# Side-chain replacements in an antibody Fv directed at a ribosomal L7Ae-family protein

The target is a ribosomal L7Ae/L30e/S12e/Gadd45 family protein from Nitrososphaerota, or possibly one domain of it: MSKLLAKTLKDAVREKRLVTGARQVMNTAGDSSLVVLSDPNNVALSHKTSESAEKAKVPVMRYGGTSVALGKLCGLQFRVSALAIMGVDDSMVQSIIKENE

The starting binder is an antibody Fv: VH: EVQLVQSGAEVKKPGESLKISCKGSGYSFTDSIIGWVRQMPGKGLEWMGFIYLAYDITNYAPSFQGQVTISADKSISTAYLQWSSLKASDTAMYYCARKDFEDFVDNFGSWGQGTLVTVSS VL: DIQMTQSPSSLSASVGDRVTITCRASQSIDNDLAWYQQKPGKAPKLLIYAASSLQSGVPSRFSGSGSGTDFTLTISSLQPEDFATYYCQQSSSEVYTFGQGTKVEIK

A model of the two together, with the target as the first chain:
């Protein structure tokens, strides 16, 4: 049931509006519309990334799958533990969050 | 069959800029993930980062974030590693490598021959 | 970052010996582990991926085992051309790390 998220992620990749990687996400959180986290292999790093986004007042959503699954959802050929999406309006962000619940 | 050919050795002074290249053949370059690895003299291998050519998505190891730029020119099947201001501590061998795309197995089966960069006063 | 610790740092062995090299991860990496061989002046060569899968073209005397945190590369019968340094590499995180290397010398 991740149709809105999947489309949003694939569009963001194609349009170069996606940043991947926990540390890169932390560095760009203030410029993003939504931060998405997979289930963590590194709990401490995942927590730091979430905190950084919250301080920047950017919504954070946990994708309920592995980093490999999140990478596949983006249409990428590498795993993604954290990502930031730019250029998504607030109503779409809320719809994505609600869909993932 | 898959080949990665790197640019030649470089001798530079501190503060100079440098851009070294890794040219690919025998595969679809635009679907490739190209990684860069540093090996300082007498030392082991260090992961620097990668670029996913299809969408110019980069990822850097923490110690290299902001220290180098990884880029590509898809029209000539070439990836780049670039410094805006070299330091003597950048003296090393630099390898590029192509990730296999099979089943998200993150292994590097094809490697360039290496580019020796020497930075000295 | 996930730290990878290899043991031993170096070893000497005779042709025909069985050689084992170990690699320990600082946290579980499941089977996201590769082994590389590097000869002096040459690029690394992939031997084993996914902890135990043999790369195409690599002699069957090489094998890998382990999962989680403890991994082993085994050379069942050491040959003269196996003189090299061996590295493990984890790919469980988006920031890959190598072990420090194990130098194998032929007596």
């Amino acid at each position: 049931m991740s149709k809105l998220l999947a489309k949003t992620l694939k569009d963001a990749v194609r349009e170069k509006r996606l940043v991947t990687g926990a540390r890169q996400v932390m560095n760009t959180a203030g410029d993003s519309s939504l931060v998405v986290l997979s289930d963590p292999n590194n709990v401490a790093l995942s927590h730091k990334t979430s905190e950084s986004a919250e301080k920047a007042k950017v919504p954070v959503m946990r994708y309920g799958g592995t980093s490999v699954a999140l990478g596949k959802l983006c249409g990428l050929q590498f795993r993604v533990s954290a990502l930031a999406i730019m250029g998504v309006d607030d109503s779409m962000v809320q719809s994505i969050i609600k869909e993932n619940e | 069959e898959v080949q990665l050919v790197q640019s030649g050795a470089e001798v530079k002074k501190p503060g100079e800029s440098l851009k070294i290249s890794c040219k690919g053949s025998g595969y679809s370059f635009t679907d490739s993930i190209i990684g860069w690895v540093r090996q300082m003299p007498g030392k082991g291998l260090e992961w620097m980062g990668f670029i996913y050519l299809a969408y110019d998505i980069t990822n850097y190891a923490p110690s290299f974030q902001g220290q180098v730029t990884i880029s590509a020119d898809k029209s000539i099947s070439t990836a780049y590693l670039q410094w805006s201001s070299l330091k003597a501590s950048d003296t090393a061998m630099y390898y590029c490598a192509r990730k296999d795309f099979e089943d998200f197995v993150d292994n590097f089966g094809s490697w360039g021959q290496g580019t020796l960069v020497t930075v000295s006063s | 970052d996930i730290q990878m610790t290899q043991s031993p740092s170096s070893l000497s062995a005779s042709v025909g010996d069985r050689v084992t090299i170990t690699c320990r991860a600082s946290q579980s990496i499941d089977n996201d582990l590769a082994w590389y061989q590097q000869k002096p002046g040459k690029a690394p060569k992939l031997l084993i991926y996914a902890a135990s899968s043999l790369q195409s073209g690599v002699p069957s005397r090489f094998s890998g085992s382990g999962s989680g945190t403890d991994f082993t590369l085994t050379i069942s019968s050491l040959q003269p051309e196996d003189f090299a340094t061996y590295y493990c590499q984890q790919s469980s995180s988006e920031v890959y790390t190598f072990g420090q290397g194990t130098k194998v010398e032929i007596k």

Residues are numbered sequentially along each chain. Binder residues carry the prefix VH or VL, and unprefixed residues belong to the target. All structures and binding effects described here come from computation, not experiment.

The site comprises a loop running from L76 to S81, the helical residues V13, R23, Q24, V68, G71 and K72, and nearby positions such as K16, T20 and N41. In the starting model, VH I33, F50, Y52, I57 and F104 gather around F78, while VH D106 and VL D32 form salt bridges with R79. Each design is built on the current lead, initially this starting Fv, and compared with it.

## Design 1: VL D32Y

VL D32Y is predicted to be harmless but brings no gain. The CDR-L1 aspartate pairs with R79, whereas the tyrosine only grazes R79 and V68. The salt bridge from VL D1 to R23 and the hydrogen bond from VL Q27 to the N41 backbone also disappear. These polar contacts seem dispensable, and the lead is unchanged.

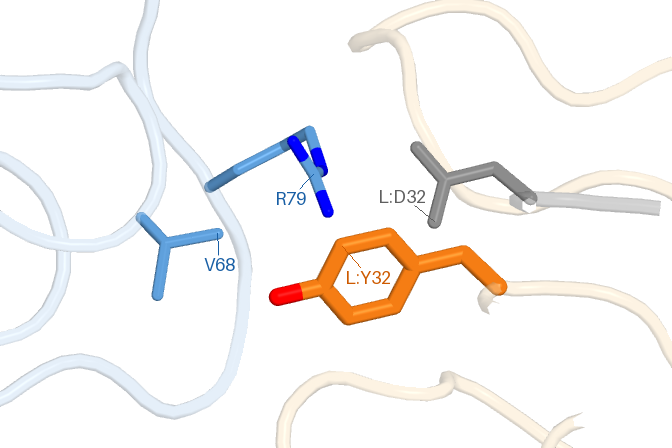
VL D32Y is shown with V68 and R79, with the old side chain in gray, the new one in orange and target residues in blue. Only one of the repeated predictions is pictured each time, with dashes for its possible hydrogen bonds; a bond that most other predictions lack is treated as absent in the text.

## Design 2: VH Y55I/D106I and VL S91G/S92T

With VH Y55I/D106I and VL S91G/S92T, predicted affinity stays about level. In CDR-H2, VH I55 keeps the tyrosine's contact with V13 but not with R14. VH I106 gives up the CDR-H3 salt bridge to R79. In CDR-L3, VL G91 remains marginal, and VL T92 loses the backbone hydrogen bonds to N41 and R79. New contacts, including a hydrogen bond from VH N59 to T20, may compensate. The set is not retained.

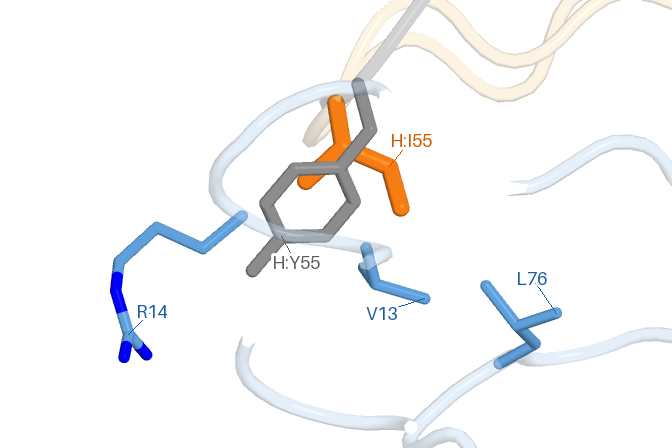
VH Y55I is shown with V13, R14 and L76.

## Design 3: VH Y52K/F101S

The modelled interface deteriorates with VH Y52K/F101S. In the lead, VH Y52 of CDR-H2 lies against L76, Q77 and F78, while VH F101 of CDR-H3 only brushes Q77. The variant cannot be placed reliably, so its contacts are unknown. Exchanging a well-packed ring for a flexible cation is the likelier cause, although the pair does not separate the effects. Both replacements are dropped.

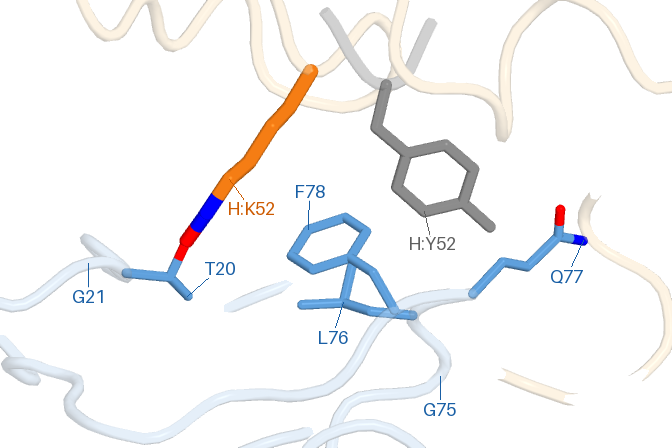
VH Y52K is shown with T20, G21 and G75 through F78.

## Design 4: VH Y52E/T58A

VH Y52E/T58A is computed to be unfavorable and is discarded. Its binding geometry is uncertain. VH T58, also in CDR-H2, bonds to Q24 through its backbone, which alanine could in principle still do. Suspicion therefore falls on the glutamate, which would put a charge beside the nonpolar L76 and F78.

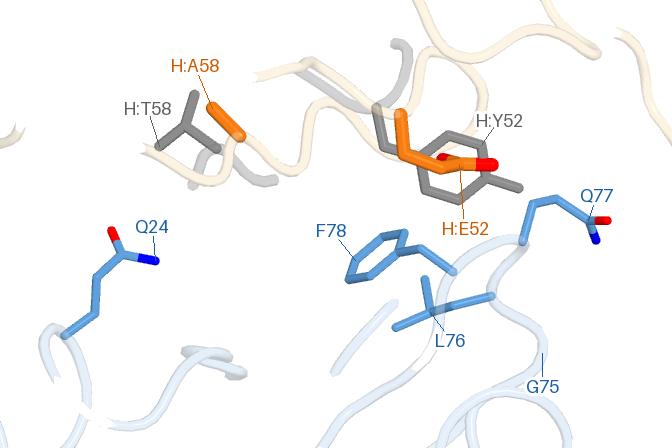
VH Y52E/T58A is shown with Q24 and G75 through F78.

## Design 5: VH F50H/N59T and VL E94N/V95I

Predicted affinity falls with VH F50H/N59T and VL E94N/V95I, so the lead stands. VH F50 touches F78, and VL E94 of CDR-L3 lies along R79, V80 and S81, hydrogen bonding to the last. VH N59 and VL V95 make little or no contact. A more polar ring or a shorter, neutral amide could each disrupt the interface, but no dependable model emerges to distinguish them.

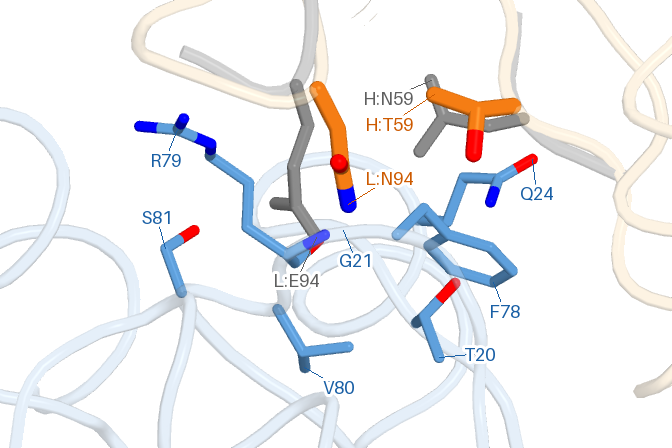
VL E94N and VH N59T, laid onto the earlier design's pose, are shown with T20, G21, Q24 and F78 through S81.

## Design 6: VH D31I/Y52M/I57P/N59Q

VH D31I/Y52M/I57P/N59Q is expected to reduce affinity and is not kept. VH D31 and N59 are peripheral in the lead, whereas VH Y52 and I57 both cover L76 and F78. Methionine is hydrophobic but lacks a flat ring, and proline may distort CDR-H2. With the variant's position unresolved, both explanations remain conjectures.

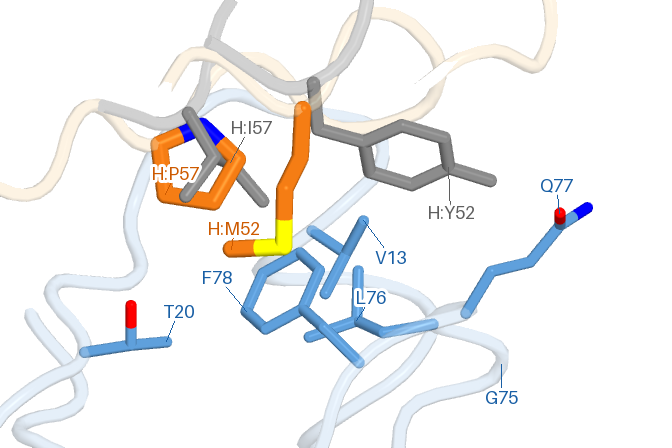
VH Y52M/I57P, laid onto the earlier design's pose, is shown with V13, T20 and G75 through F78.

## Design 7: VH Y52N

VH Y52N is predicted to be harmful and is rejected. The complex again lacks a trustworthy arrangement, and this time one replacement suffices. A small polar amide probably cannot cover L76, Q77 and F78 as the tyrosine does. Loss of that ring could likewise account for designs 3, 4 and 6.

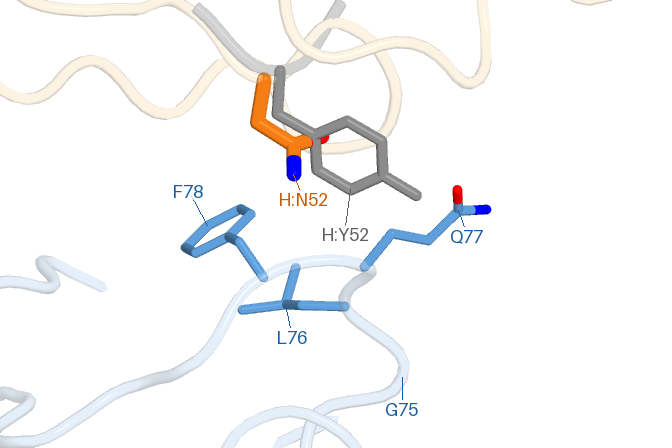
VH Y52N, laid onto the earlier design's pose, is shown with G75 through F78.

## Design 8: VH F101Y and VL S92G

The combination of VH F101Y and VL S92G is computed to be roughly neutral. VH Y101 settles against Q77, which the phenylalanine only skims. VL G92 preserves the backbone hydrogen bond to N41 but loses the one to R79. These changes may offset each other or simply matter little, and neither is adopted here.

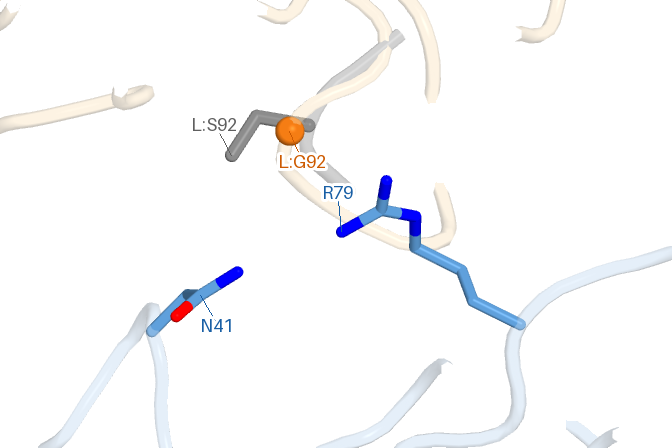
VL S92G is shown with N41 and R79.

## Design 9: VH F50I/Y55R/N59K/F104W

VH F50I/Y55R/N59K/F104W is computed to be unfavorable, leaving the lead in place. In that lead, VH F104 of CDR-H3 nestles between V68, G71 and K72 on one side and L76 through F78 on the other. Tryptophan may be too bulky there. However, the design also removes the VH F50 ring from F78 and adds positive charge near a basic surface, and its model is too uncertain to apportion blame.

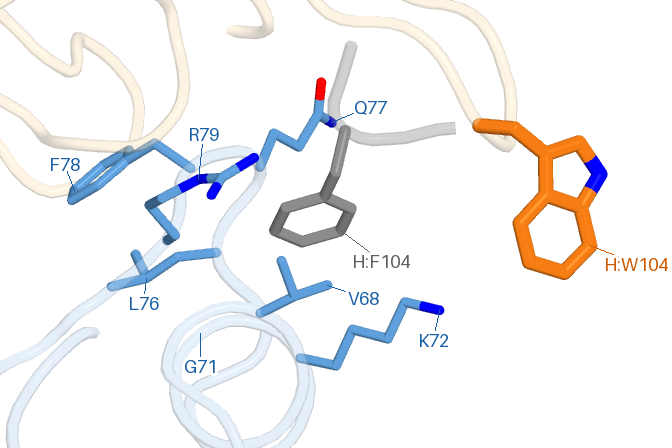
VH F104W, laid onto the earlier design's pose, is shown with V68, G71, K72 and L76 through R79.

## Design 10: VH Y52H/I57L/F104Y and VL E94A

With VH Y52H/I57L/F104Y and VL E94A, the modelled interface deteriorates, and the set is abandoned. No reliable placement is found. The VH replacements alter side chains surrounding F78, while VL A94 cannot form the glutamate's side-chain hydrogen bonds to S81. Since changing VH Y52 can be damaging by itself, this result says little about tyrosine at VH 104.

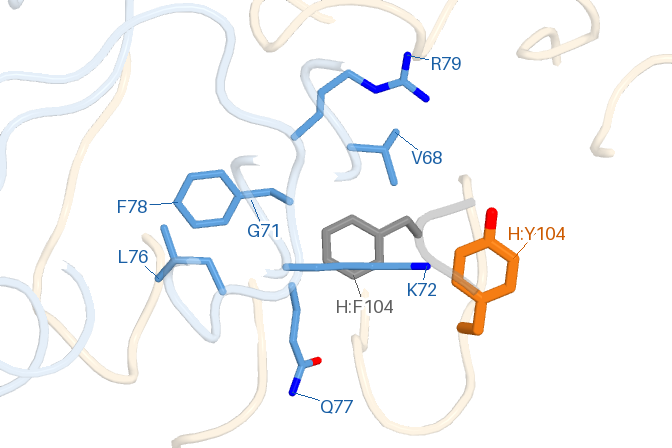
VH F104Y, laid onto the earlier design's pose, is shown with V68, G71, K72 and L76 through R79.

## Design 11: VL S91Y

VL S91Y leaves predicted affinity essentially unchanged and is not carried forward. Like the serine, the tyrosine makes only glancing contact with R79. VH I57 loses its contact with L76, and VL S92 its backbone bond to R79. This CDR-L3 position apparently accommodates a large ring without profiting from it.

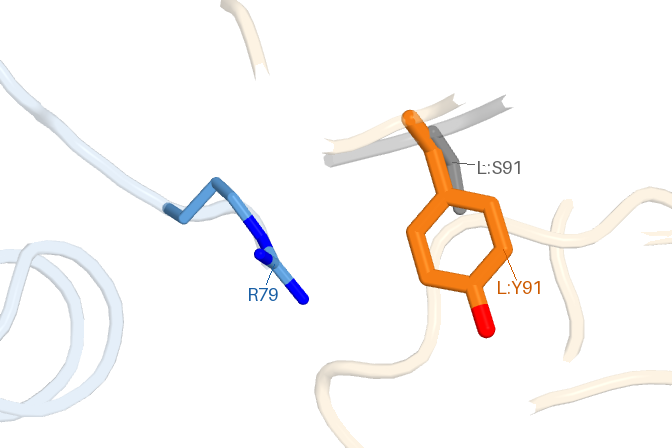
VL S91Y is shown with R79.

## Design 12: VH D31N/Y55A

Predicted affinity rises with VH D31N/Y55A, which becomes the current lead. In CDR-H1, VH N31 sits at the edge of Q77, much as the aspartate does. VH A55 gives up the tyrosine's packing against V13 and R14, merely brushing V13 and K16. The contacts do not explain the gain, and neither replacement can be credited alone, but a large side chain at VH 55 appears unnecessary.

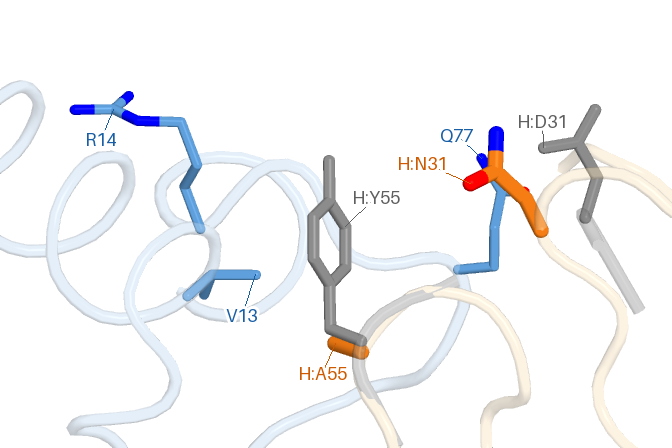
VH D31N/Y55A is shown with V13, R14 and Q77.

## Design 13: VL D32Y/S92G

VL D32Y/S92G is predicted to be helpful and joins the lead. VL Y32 trades the salt bridge for packing against R79, plausibly because an aromatic face suits arginine's flat guanidinium group. VL G92 loses the serine's side-chain bond to N41 but keeps the backbone bond. Elsewhere, VH D106 no longer pairs with R79, and VH Y52 loses contact with Q77.

Neither replacement brings a gain in its earlier setting, design 1 or 8. Glycine may leave room for the tyrosine, although the altered VH background could also contribute.

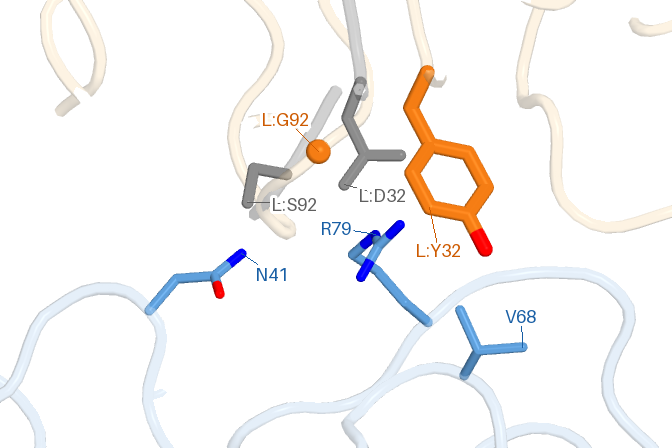
VL D32Y/S92G is shown with N41, V68 and R79.

## Design 14: VH K99Y and VL Y96F

VH K99Y with VL Y96F is expected to reduce affinity sharply, and both are rejected. In the lead, VH K99 of CDR-H3 donates a hydrogen bond to the Q77 backbone, while VL Y96 of CDR-L3 lies at the fringe of F78. The variant yields no credible arrangement. A rigid ring probably cannot reproduce the lysine's bond, though loss of the VL hydroxyl may matter too.

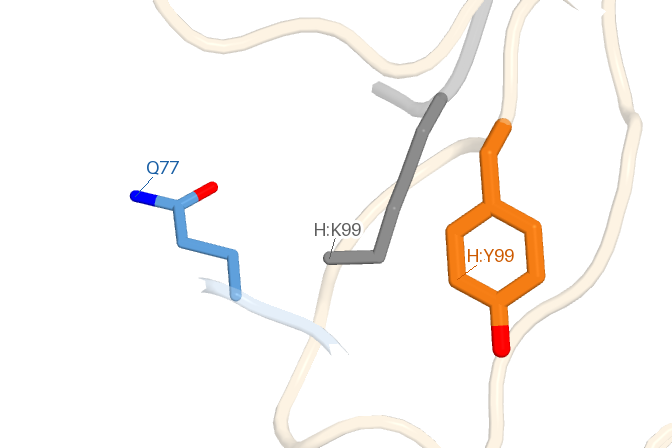
VH K99Y is shown with Q77.

## Design 15: VH D106N

The modelled interface improves with VH D106N, which is carried forward. The aspartate, no longer paired with R79, only skirts Q77 through R79, and the asparagine makes no persistent target contact. VH A55 also closes against V13. Removing an unpaired charge may lower the cost of shedding water at the interface. VH D106I brings no gain in design 2, but there it accompanies other replacements and removes an intact salt bridge.

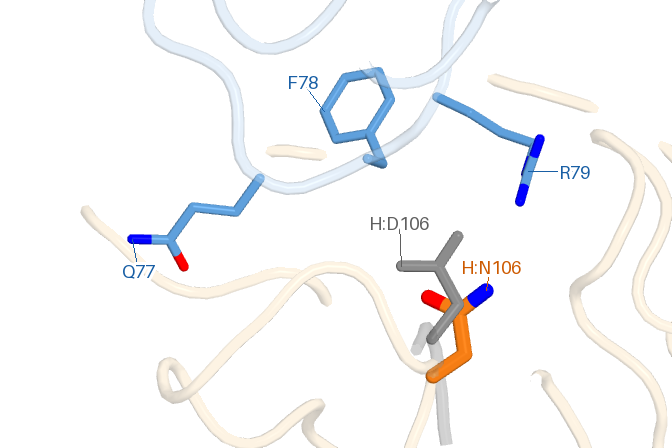
VH D106N is shown with Q77, F78 and R79.

## Design 16: VH I33V/D100E/F101S/E102K

VH I33V/D100E/F101S/E102K is computed to be favorable and becomes the lead. In CDR-H1, VH V33 contacts both Q77 and F78, where the lead's isoleucine meets only F78. In CDR-H3, VH K102 reaches Q77, which the glutamate does not, while VH E100 remains away from the target and VH S101 stays marginal. Hydrogen bonds appear from the VH N31 backbone to Q77 and from VH N59 to T20, although VH F104 loses L76. Closer enclosure of Q77 may explain the gain, but no single replacement is isolated.

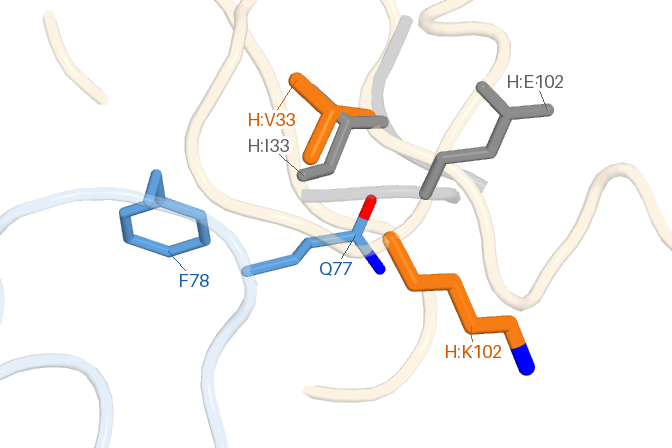
VH I33V/E102K is shown with Q77 and F78.

## The resulting Fv

Design 16 is the best overall, with a confidently modelled interface and a large predicted improvement over the start. It carries VH D31N/I33V/Y55A/D100E/F101S/E102K/D106N and VL D32Y/S92G.

Its sequences are: VH: EVQLVQSGAEVKKPGESLKISCKGSGYSFTNSVIGWVRQMPGKGLEWMGFIYLAADITNYAPSFQGQVTISADKSISTAYLQWSSLKASDTAMYYCARKESKDFVNNFGSWGQGTLVTVSS VL: DIQMTQSPSSLSASVGDRVTITCRASQSIDNYLAWYQQKPGKAPKLLIYAASSLQSGVPSRFSGSGSGTDFTLTISSLQPEDFATYYCQQSGSEVYTFGQGTKVEIK

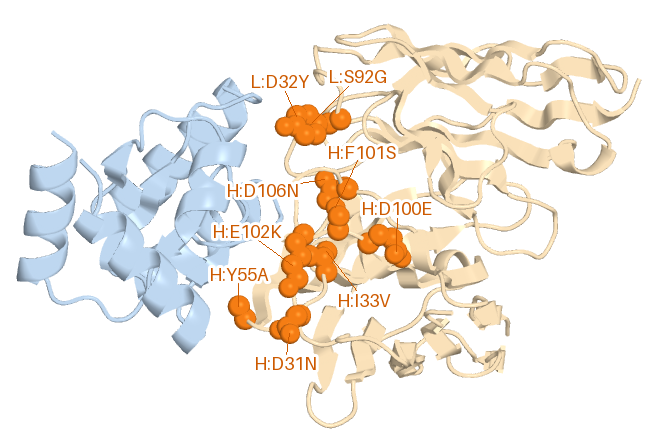
The whole final complex is shown with the target in pale blue, the binder in pale orange and side chains that differ from the start as orange spheres.

## What the target asks of a binder

The predictions favor a hydrophobic, largely aromatic surround for F78, supplied by VH V33, F50, Y52, I57 and F104, the last also reaching the helix at V68, G71 and K72. They favor hydrogen bonds along the same target loop, from VH K99 and the VH N31 backbone to Q77, and from VL E94 to S81. VH T58 and N59 add polar contacts with Q24 and T20.

At the margins, the preferred combinations have small residues at VH 55 and VL 92, tyrosine at VL 32, lysine at VH 102 and a neutral amide at VH 106. The salt bridges to R79 appear expendable.

The clearest thing to avoid is replacing VH Y52, since every design that does so is predicted to bind less well. Changes at VH F50, I57, K99 and F104 or VL E94 also warrant caution, although that evidence comes only from combined replacements.